# Tuning a minibinder against a fungal ParB/Sulfiredoxin domain protein

The target is a ParB/Sulfiredoxin domain-containing protein from Leotiomycetes, possibly just one domain of it, and the binder is a helical miniprotein of 92 residues. The structures and binding effects described here, however plausible, are predictions rather than measurements.

Target sequence: MQQSRAQNEDSMLEEQRRLKYKGTARICLDVLFFRQDQPREYSKRQADFLVDCFQKEGCHRVPFCNYVPAIINQENLDAALERLGRTADDLLTNDEVPDYPLLEFPTGFHLECLHGRHRIEAGREFLHPGEDWWTVYLYLADLNVDLKTCLVEEYANEEKPSDGEIYYKMRRYHFQRNFSFEMRWKALL

Starting binder: GREPVTLSELFEVYPEIRENVEASGISDESFEELEEAFEEYFGNADVETDDEFDELFEDFVKEAAERLGMSPTEIFGWFQSDDVYDFIQANR

This is the structural model for those sequences.
Amino acid sequence: MQQSRAQNEDSMLEEQRRLKYKGTARICLDVLFFRQDQPREYSKRQADFLVDCFQKEGCHRVPFCNYVPAIINQENLDAALERLGRTADDLLTNDEVPDYPLLEFPTGFHLECLHGRHRIEAGREFLHPGEDWWTVYLYLADLNVDLKTCLVEEYANEEKPSDGEIYYKMRRYHFQRNFSFEMRWKALL
Amino acid sequence: GREPVTLSELFEVYPEIRENVEASGISDESFEELEEAFEEYFGNADVETDDEFDELFEDFVKEAAERLGMSPTEIFGWFQSDDVYDFIQANR
Repeated sequence: MQQSRAQNEDSMLEEQRRLKYKGTARICLDVLFFRQDQPREYSKRQADFLVDCFQKEGCHRVPFCNYVPAIINQENLDAALERLGRTADDLLTNDEVPDYPLLEFPTGFHLECLHGRHRIEAGREFLHPGEDWWTVYLYLADLNVDLKTCLVEEYANEEKPSDGEIYYKMRRYHFQRNFSFEMRWKALL
Repeated sequence: GREPVTLSELFEVYPEIRENVEASGISDESFEELEEAFEEYFGNADVETDDEFDELFEDFVKEAAERLGMSPTEIFGWFQSDDVYDFIQANR
């Protein structure tokens, strides 16, 4: 194993995540969305597995492992905080029982989640109105031209990407040290 | 691939999964059980369909939960199933 090289890359990745991490908040389930990834589609079976688990033991959203990561641009985050009379520091807590604020957004706004689709869909099925939120890690989206174009394409339900487009996306995510998304695009080759 | 994949290799590619497991505070003994379960289910996995993967992943989650004495939803939450799927497919 190439231990020192892998450790250095891992440390750099974690530092980038910390620099982009803006805090944690509660987000209504209807705000959350997931881009359609290929070759693997959403698995209703796995969502049903989770619903069954929730029915037996409850839908526990407090454990860190159940939080879902999402990206948001700074302008939308600032607007949501201002509406609540809160500051960015209010999203950063070390409390043992954290009381994360529920951020509100304009009608039709959606927040892209990076992972956790099965948990969110299971939550949509299991949770009642008034309880239909999830705990979300918020990361700053880099809204340079390439990232903004990628988000718009995902909303438009793109055609199947070409090999050239797949390679370009893989390289972009690798450079951004987002190896999860790099591997997702690589799987389409 | 020709070599069995390991939990450590998954952590290198998907460090957020490592972070989830480490944050849980499980004992060294439980971590060893998790490693053994992961290698048993995914080390040499050759899944052809999404349904095959889903069944394998569900079985892994239940087994790991039983061995560690933990909730299946906590184990599921540690492992981003799409990331595990992508990892297994990329190591073919």

The starting design rests mainly on helices 4 to 6. Binder F76, in helix 5, lies among target Q46, F49, L50 and H118, while E58, V61 and K62 of helix 4 gather around the same F49. Polar contacts flank this patch: binder D54 and D82 form salt bridges with target R40, and binder S71 and T73 hydrogen-bond to target E57. Helix 2 reaches toward the target's N-terminal helix.

Each round makes one or two substitutions in the parent sequence, meaning the best design so far.

## Round 1: E12→W and K62→F

Binder E12, in helix 1, only grazes target A6, while K62, in helix 4, rests against target F49. Modeling suggests that with aromatic rings at both positions, the binder loses affinity.

The variant has no reliable pose, so contacts cannot explain the loss, and either substitution could be responsible. The parent sequence stays.

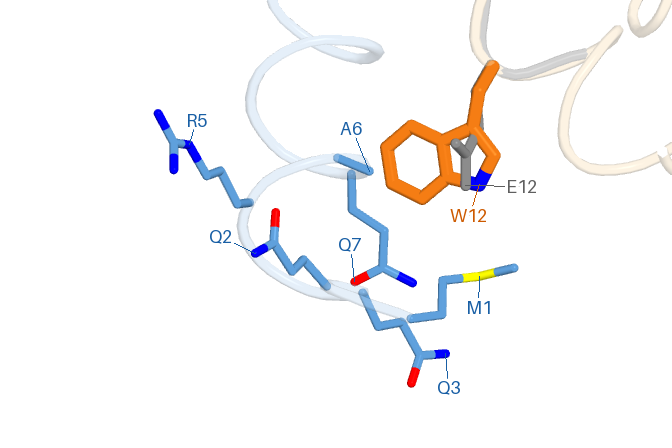
E12→W overlaid on the parent's pose near target Q3, A6 and Q7, with the old side chain gray, the new one orange and target residues blue. The close-ups each come from a single predicted structure, whose polar contacts are dashed; a bond that most other predictions lack is treated as absent in the text.

## Round 2: Y14→M and D54→P

Binder Y14 is a loop residue with no consistent target contact. D54, in helix 4, pairs with target R40, hydrogen-bonds to S43 and Q46, and leans on R45. Predicted binding strength for the variant is far lower than for the parent sequence.

No dependable pose emerges. Proline lacks the backbone NH that helical hydrogen bonding uses, so it may distort helix 4, although Y14→M could also contribute.

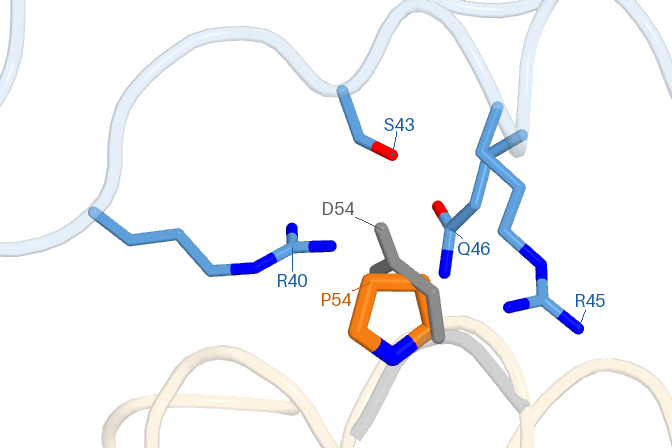
D54→P overlaid on the parent's pose, with target R40, S43, R45 and Q46.

## Round 3: S71→H

Binder S71, in the loop before helix 5, hydrogen-bonds to target E57. The computed verdict on histidine here is a loss.

The variant cannot be placed with confidence. One possibility is that a bulky imidazole cannot reproduce the close hydrogen bond of serine's small hydroxyl.

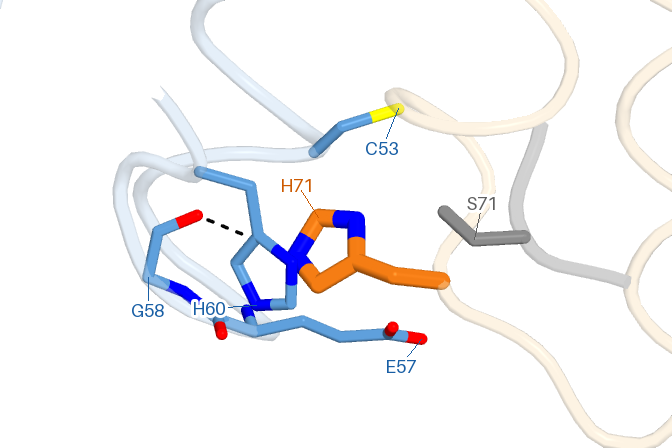
S71→H beside target C53, E57, G58 and H60.

## Round 4: Y14→K and E58→Y

Binder Y14 has no regular partner on the target, whereas E58, in helix 4, lies against target R45 and F49 and forms a salt bridge with the arginine. Set against the parent sequence, this variant is predicted to be a much weaker binder.

Its pose is uncertain. Tyrosine may be too large for position 58, or Y14 may support the binder's own fold, since both variants that replace it fare badly.

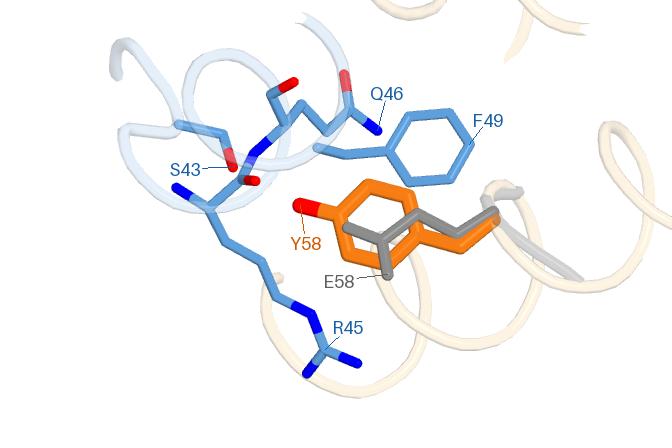
E58→Y overlaid on the parent's pose, with target S43, R45, Q46 and F49.

## Round 5: E16→A

Binder E16, in helix 2, hydrogen-bonds to target H115. Relative to the parent sequence, alanine weakens the modeled association.

There is no trustworthy pose to inspect. A methyl group cannot make that hydrogen bond, which may help position helix 2 in the starting arrangement.

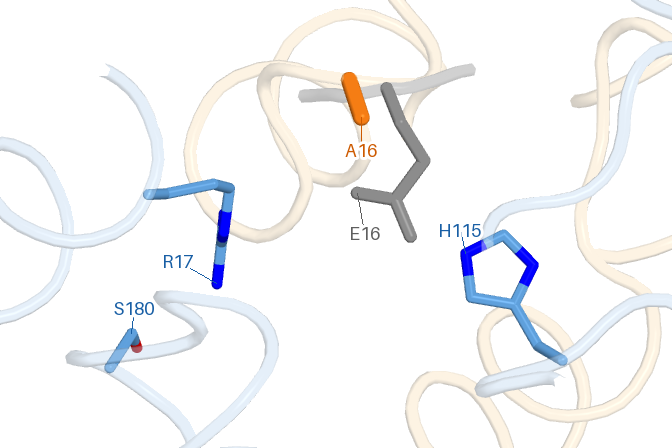
E16→A with target R17, H115 and S180.

## Round 6: D54→Q

Binder D54, which touches target R40, S43, R45 and Q46, becomes a longer, neutral glutamine. The variant's predicted binding underperforms the parent sequence.

Again the pose is unresolved. Glutamine suits a helix, so the lost charge or added length is a likelier cause than backbone strain. The starting design remains the parent.

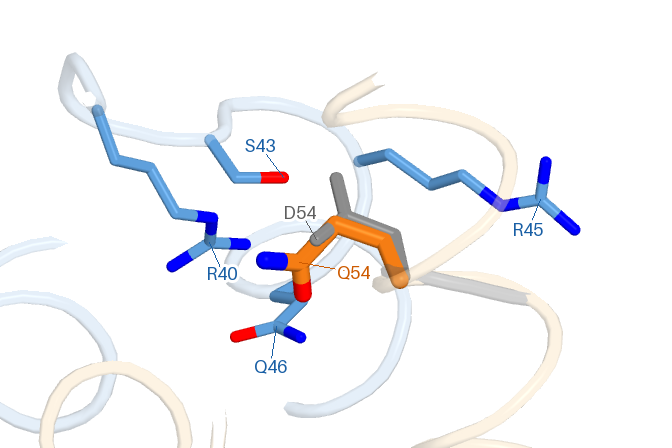
D54→Q overlaid on the parent's pose, with target R40, S43, R45 and Q46.

## Round 7: E58→I

Binder E58 lies across target R45 and F49, pairing its charge with the arginine. Modeling suggests that with isoleucine here, the binder gains a great deal of affinity, and this variant becomes the parent sequence.

I58 still touches both residues. The pose shifts, and binder E55 takes over the salt bridge to target R45. A branched hydrocarbon probably suits the phenyl ring and the arginine's aliphatic stem better than a carboxylate does, while the charge pairing survives one helical turn away.

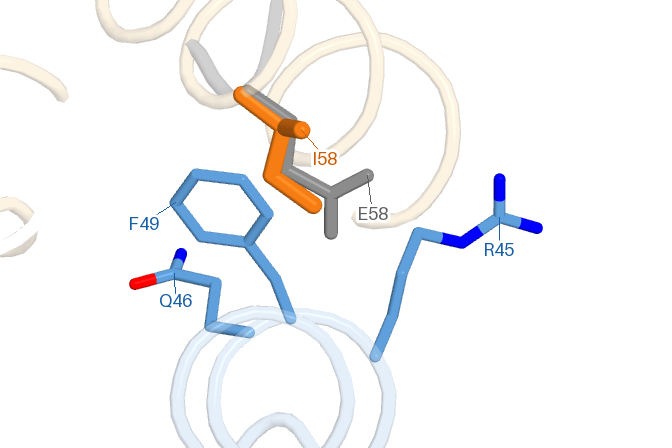
E58→I with target R45, Q46 and F49, the old binder overlaid on the new pose.

## Round 8: F76→M

Binder F76, in helix 5, nestles among target Q46, F49, L50 and H118. Computed binding strength for the methionine variant is lower than for the parent sequence.

M76 keeps target F49 and L50 but loses the other two, and binder P72 meets F49 as the pose shifts. A flexible chain apparently fills this pocket less well than a broad ring.

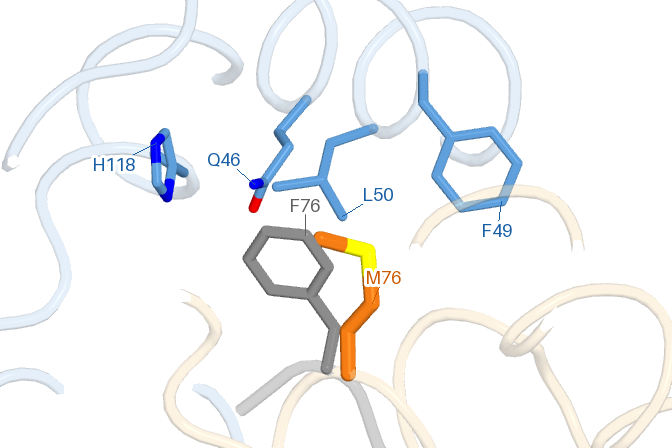
F76→M among target Q46, F49, L50 and H118.

## Round 9: F76→L and S81→V

Leucine replaces the same ring, and valine replaces binder S81, which hydrogen-bonds from helix 6 to target Q46. The predicted verdict is a large loss.

Like methionine, L76 reaches only target F49 and L50. In the shifted pose, V81 touches target Q46 and H118 but has no hydroxyl to offer, and binder D54 gains a backbone hydrogen bond with Q46. An underfilled pocket and the missing hydroxyl may both matter.

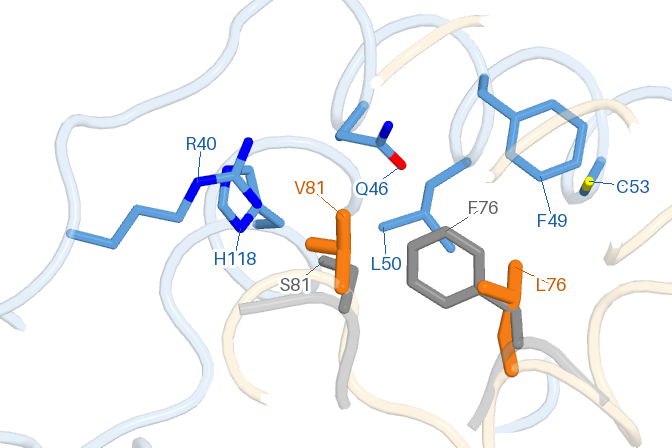
F76→L and S81→V with target Q46, F49, L50 and H118, the old binder overlaid on the new pose.

## Round 10: D54→G and D82→E

In the current parent, binder D54 hydrogen-bonds to target S43 and Q46 and touches R45, while D82, in helix 6, forms a salt bridge with target R40. Set against the parent sequence, the variant is predicted to be a much stronger binder. Both substitutions are carried forward alongside I58.

The binder resettles, with G54 only brushing the target. E82 hydrogen-bonds to the backbone of target G116 and R117, makes backbone hydrogen bonds with R40 and E41, and touches H115, though it sits near E41's like charge. Binder D50 picks up target E41 and Y42, and binder E19 gains a backbone hydrogen bond with target R172. Binder P72 and Y85 let go of target C53 and R40, respectively.

Glutamate's extra methylene may let it reach backbone NH groups at the start of a target helix, while glycine may make room for the new fit. Neither substitution is tested alone.

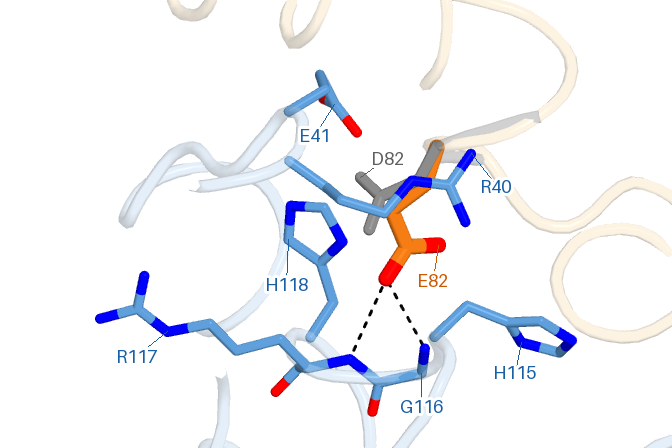
D82→E with target R40, E41 and H115 to H118, the old binder overlaid on the new pose.

## Round 11: E16→R and W78→I

Binder E16 now sits near the like-charged target E14, and W78, in helix 5, rests on target C65. Relative to the parent sequence, the pair greatly weakens the predicted association.

R16 touches target E154 and Y155 but meets another like charge in R17, and I78 hardly reaches C65. The pose shifts, and binder E19 and N20 lose their links to target K169 and R172. Both charge repulsion and reduced packing are plausible causes.

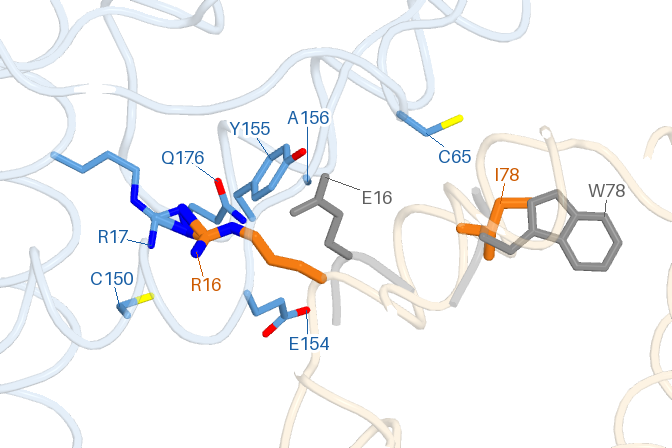
E16→R and W78→I with target R17, C65, E154 and Y155.

## Round 12: P72→R and Q80→D

Binder P72, in helix 5, touches target F49, and the loop residue Q80 hydrogen-bonds to target H115 and R119. The variant's modeled binding underperforms the parent sequence.

D80 makes a salt bridge with target R119. R72 lies against target F49 and C53 but approaches the positive K56. Binder S71 loses its hydrogen bond to target E57, though R72 and T73 gain backbone ones. The new salt bridge seems insufficient to offset the other changes.

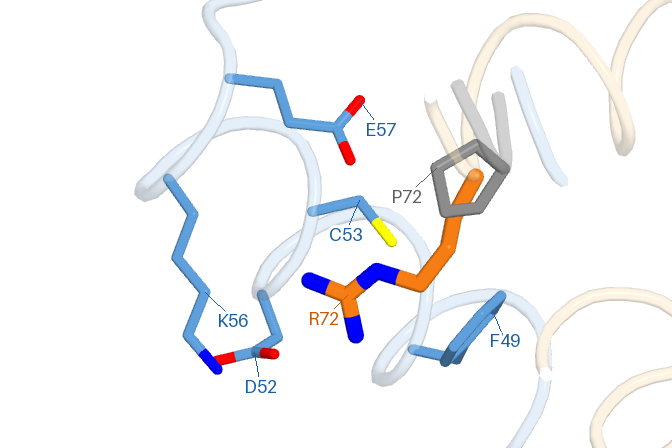
P72→R with target F49, C53, K56 and E57.

## Round 13: E16→R and Q80→D

These two substitutions now appear together, replacing binder E16, near target E14, and binder Q80, bonded to target H115 and R119. Modeling suggests that the binder loses affinity.

D80 holds target H115 and pairs with R119, while R16 only skims target R17. As in round 11, the pose moves and helix 2 loses its bonds to target K169 and R172. That casts suspicion on the shared arginine without isolating it.

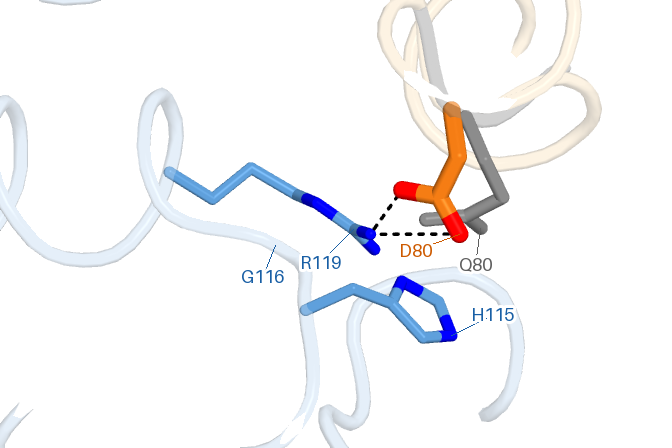
Q80→D with target H115, G116 and R119, the old binder overlaid on the new pose.

## Round 14: N20→L

Binder N20, in helix 2, hydrogen-bonds to target R172. Binding strength with leucine is expected to be lower than for the parent sequence.

L20 finds hydrophobic company in target F64 and C65. However, the pose shifts, binder E19 loses target K169 and R172, and binder E82 comes off target H115. The added packing probably does not repay the polar network it displaces.

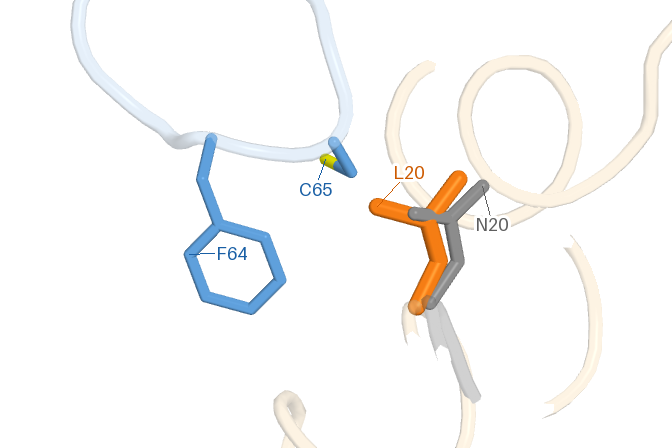
N20→L with target F64 and C65, the old binder overlaid on the new pose.

## Round 15: F53→W

Binder F53, in helix 4, lies against target E41. The computed verdict on tryptophan is a heavy loss.

Despite its size, W53 makes only glancing contact with target E41 and Q46, and helix 2 again loses its bonds to target K169 and R172. The larger ring may fit poorly and displace the binder, with effects across the interface.

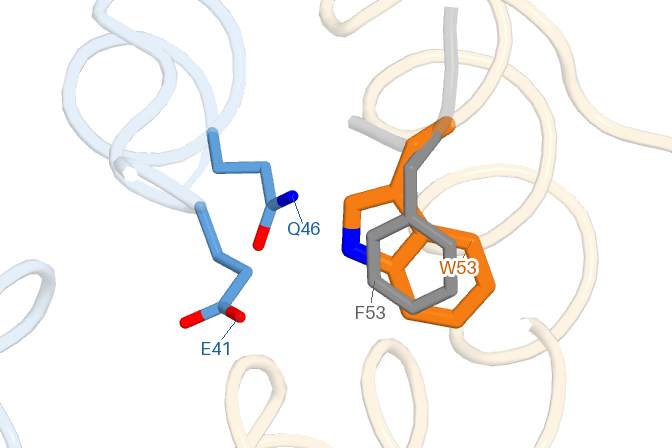
F53→W beside target E41 and Q46.

## Round 16: E16→R and E82→D

Binder E16 neighbors target E14, while E82 engages target R40, E41 and H115 to R117. Set against the parent sequence, this variant is predicted to be a far weaker binder.

No convincing pose is found. The other R16 variants kept theirs, which hints that glutamate's reach at position 82 matters, though the two effects cannot be separated.

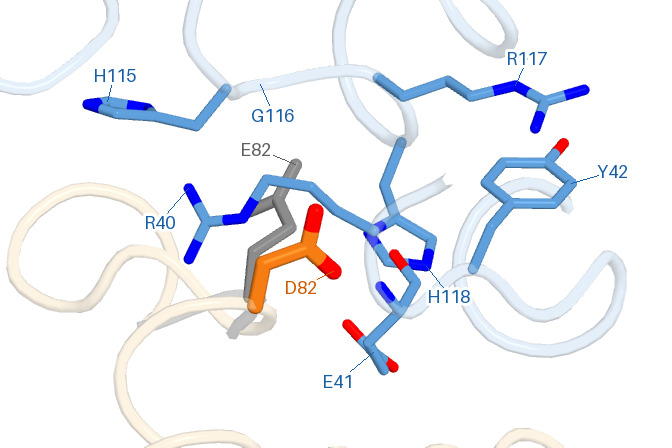
E82→D overlaid on the parent's pose, with target R40, E41 and H115 to H118.

## Round 17: G54→Y

Binder G54 makes only faint contact with target E41, S43 and Q46. Relative to the parent sequence, tyrosine sharply weakens the modeled association.

Y54 hydrogen-bonds to the backbone of target E41 and presses on S43 and Q46. But the pose shifts, breaking binder D50's hydrogen bond to target Y42, F53's contact with target E41 and E19's bond with target R172. The ring seems to act as a wedge, gaining contacts at its neighbors' expense.

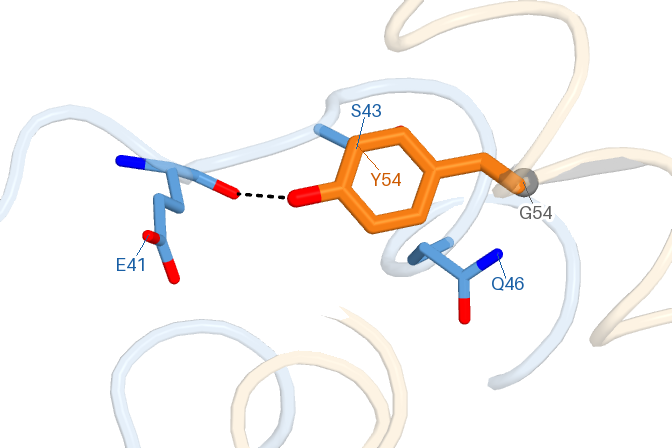
G54→Y with target E41, S43 and Q46, the old binder overlaid on the new pose.

## What this target wants from a binder

The best design comes from round 10. It carries D54→G, E58→I and D82→E, has a confidently modeled interface, and is predicted to bind far better than the start.

Final binder: GREPVTLSELFEVYPEIRENVEASGISDESFEELEEAFEEYFGNADVETDDEFGELFIDFVKEAAERLGMSPTEIFGWFQSEDVYDFIQANR

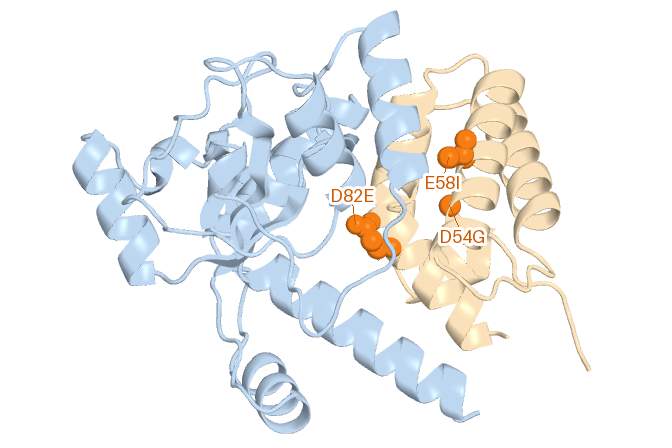
The final complex, with the target pale blue, the binder pale orange and side chains that differ from the start shown as orange spheres.

The predictions favor a hydrophobic center around target F49 and L50. Binder position 76 does best with phenylalanine, which spans more of the pocket than methionine or leucine. Position 58 prefers isoleucine to glutamate, with binder E55 supplying the charge for target R45.

Beside that center, they favor glycine at binder position 54 together with glutamate at 82, which reaches the backbone of target G116 and R117. They also favor keeping the polar rim: binder S71 against target E57, Q80 against target H115 and R119, S81 against target Q46, and E19 and N20 against target K169 and R172.

The models argue against extra bulk at binder positions 53, 54 and 71, and against leucine at 20. Arginine at 16 or 72, near positive target residues, also looks unfavorable, though it appears only in paired substitutions. Throughout, a new local contact has to be weighed against whatever the rest of the interface gives up to make it.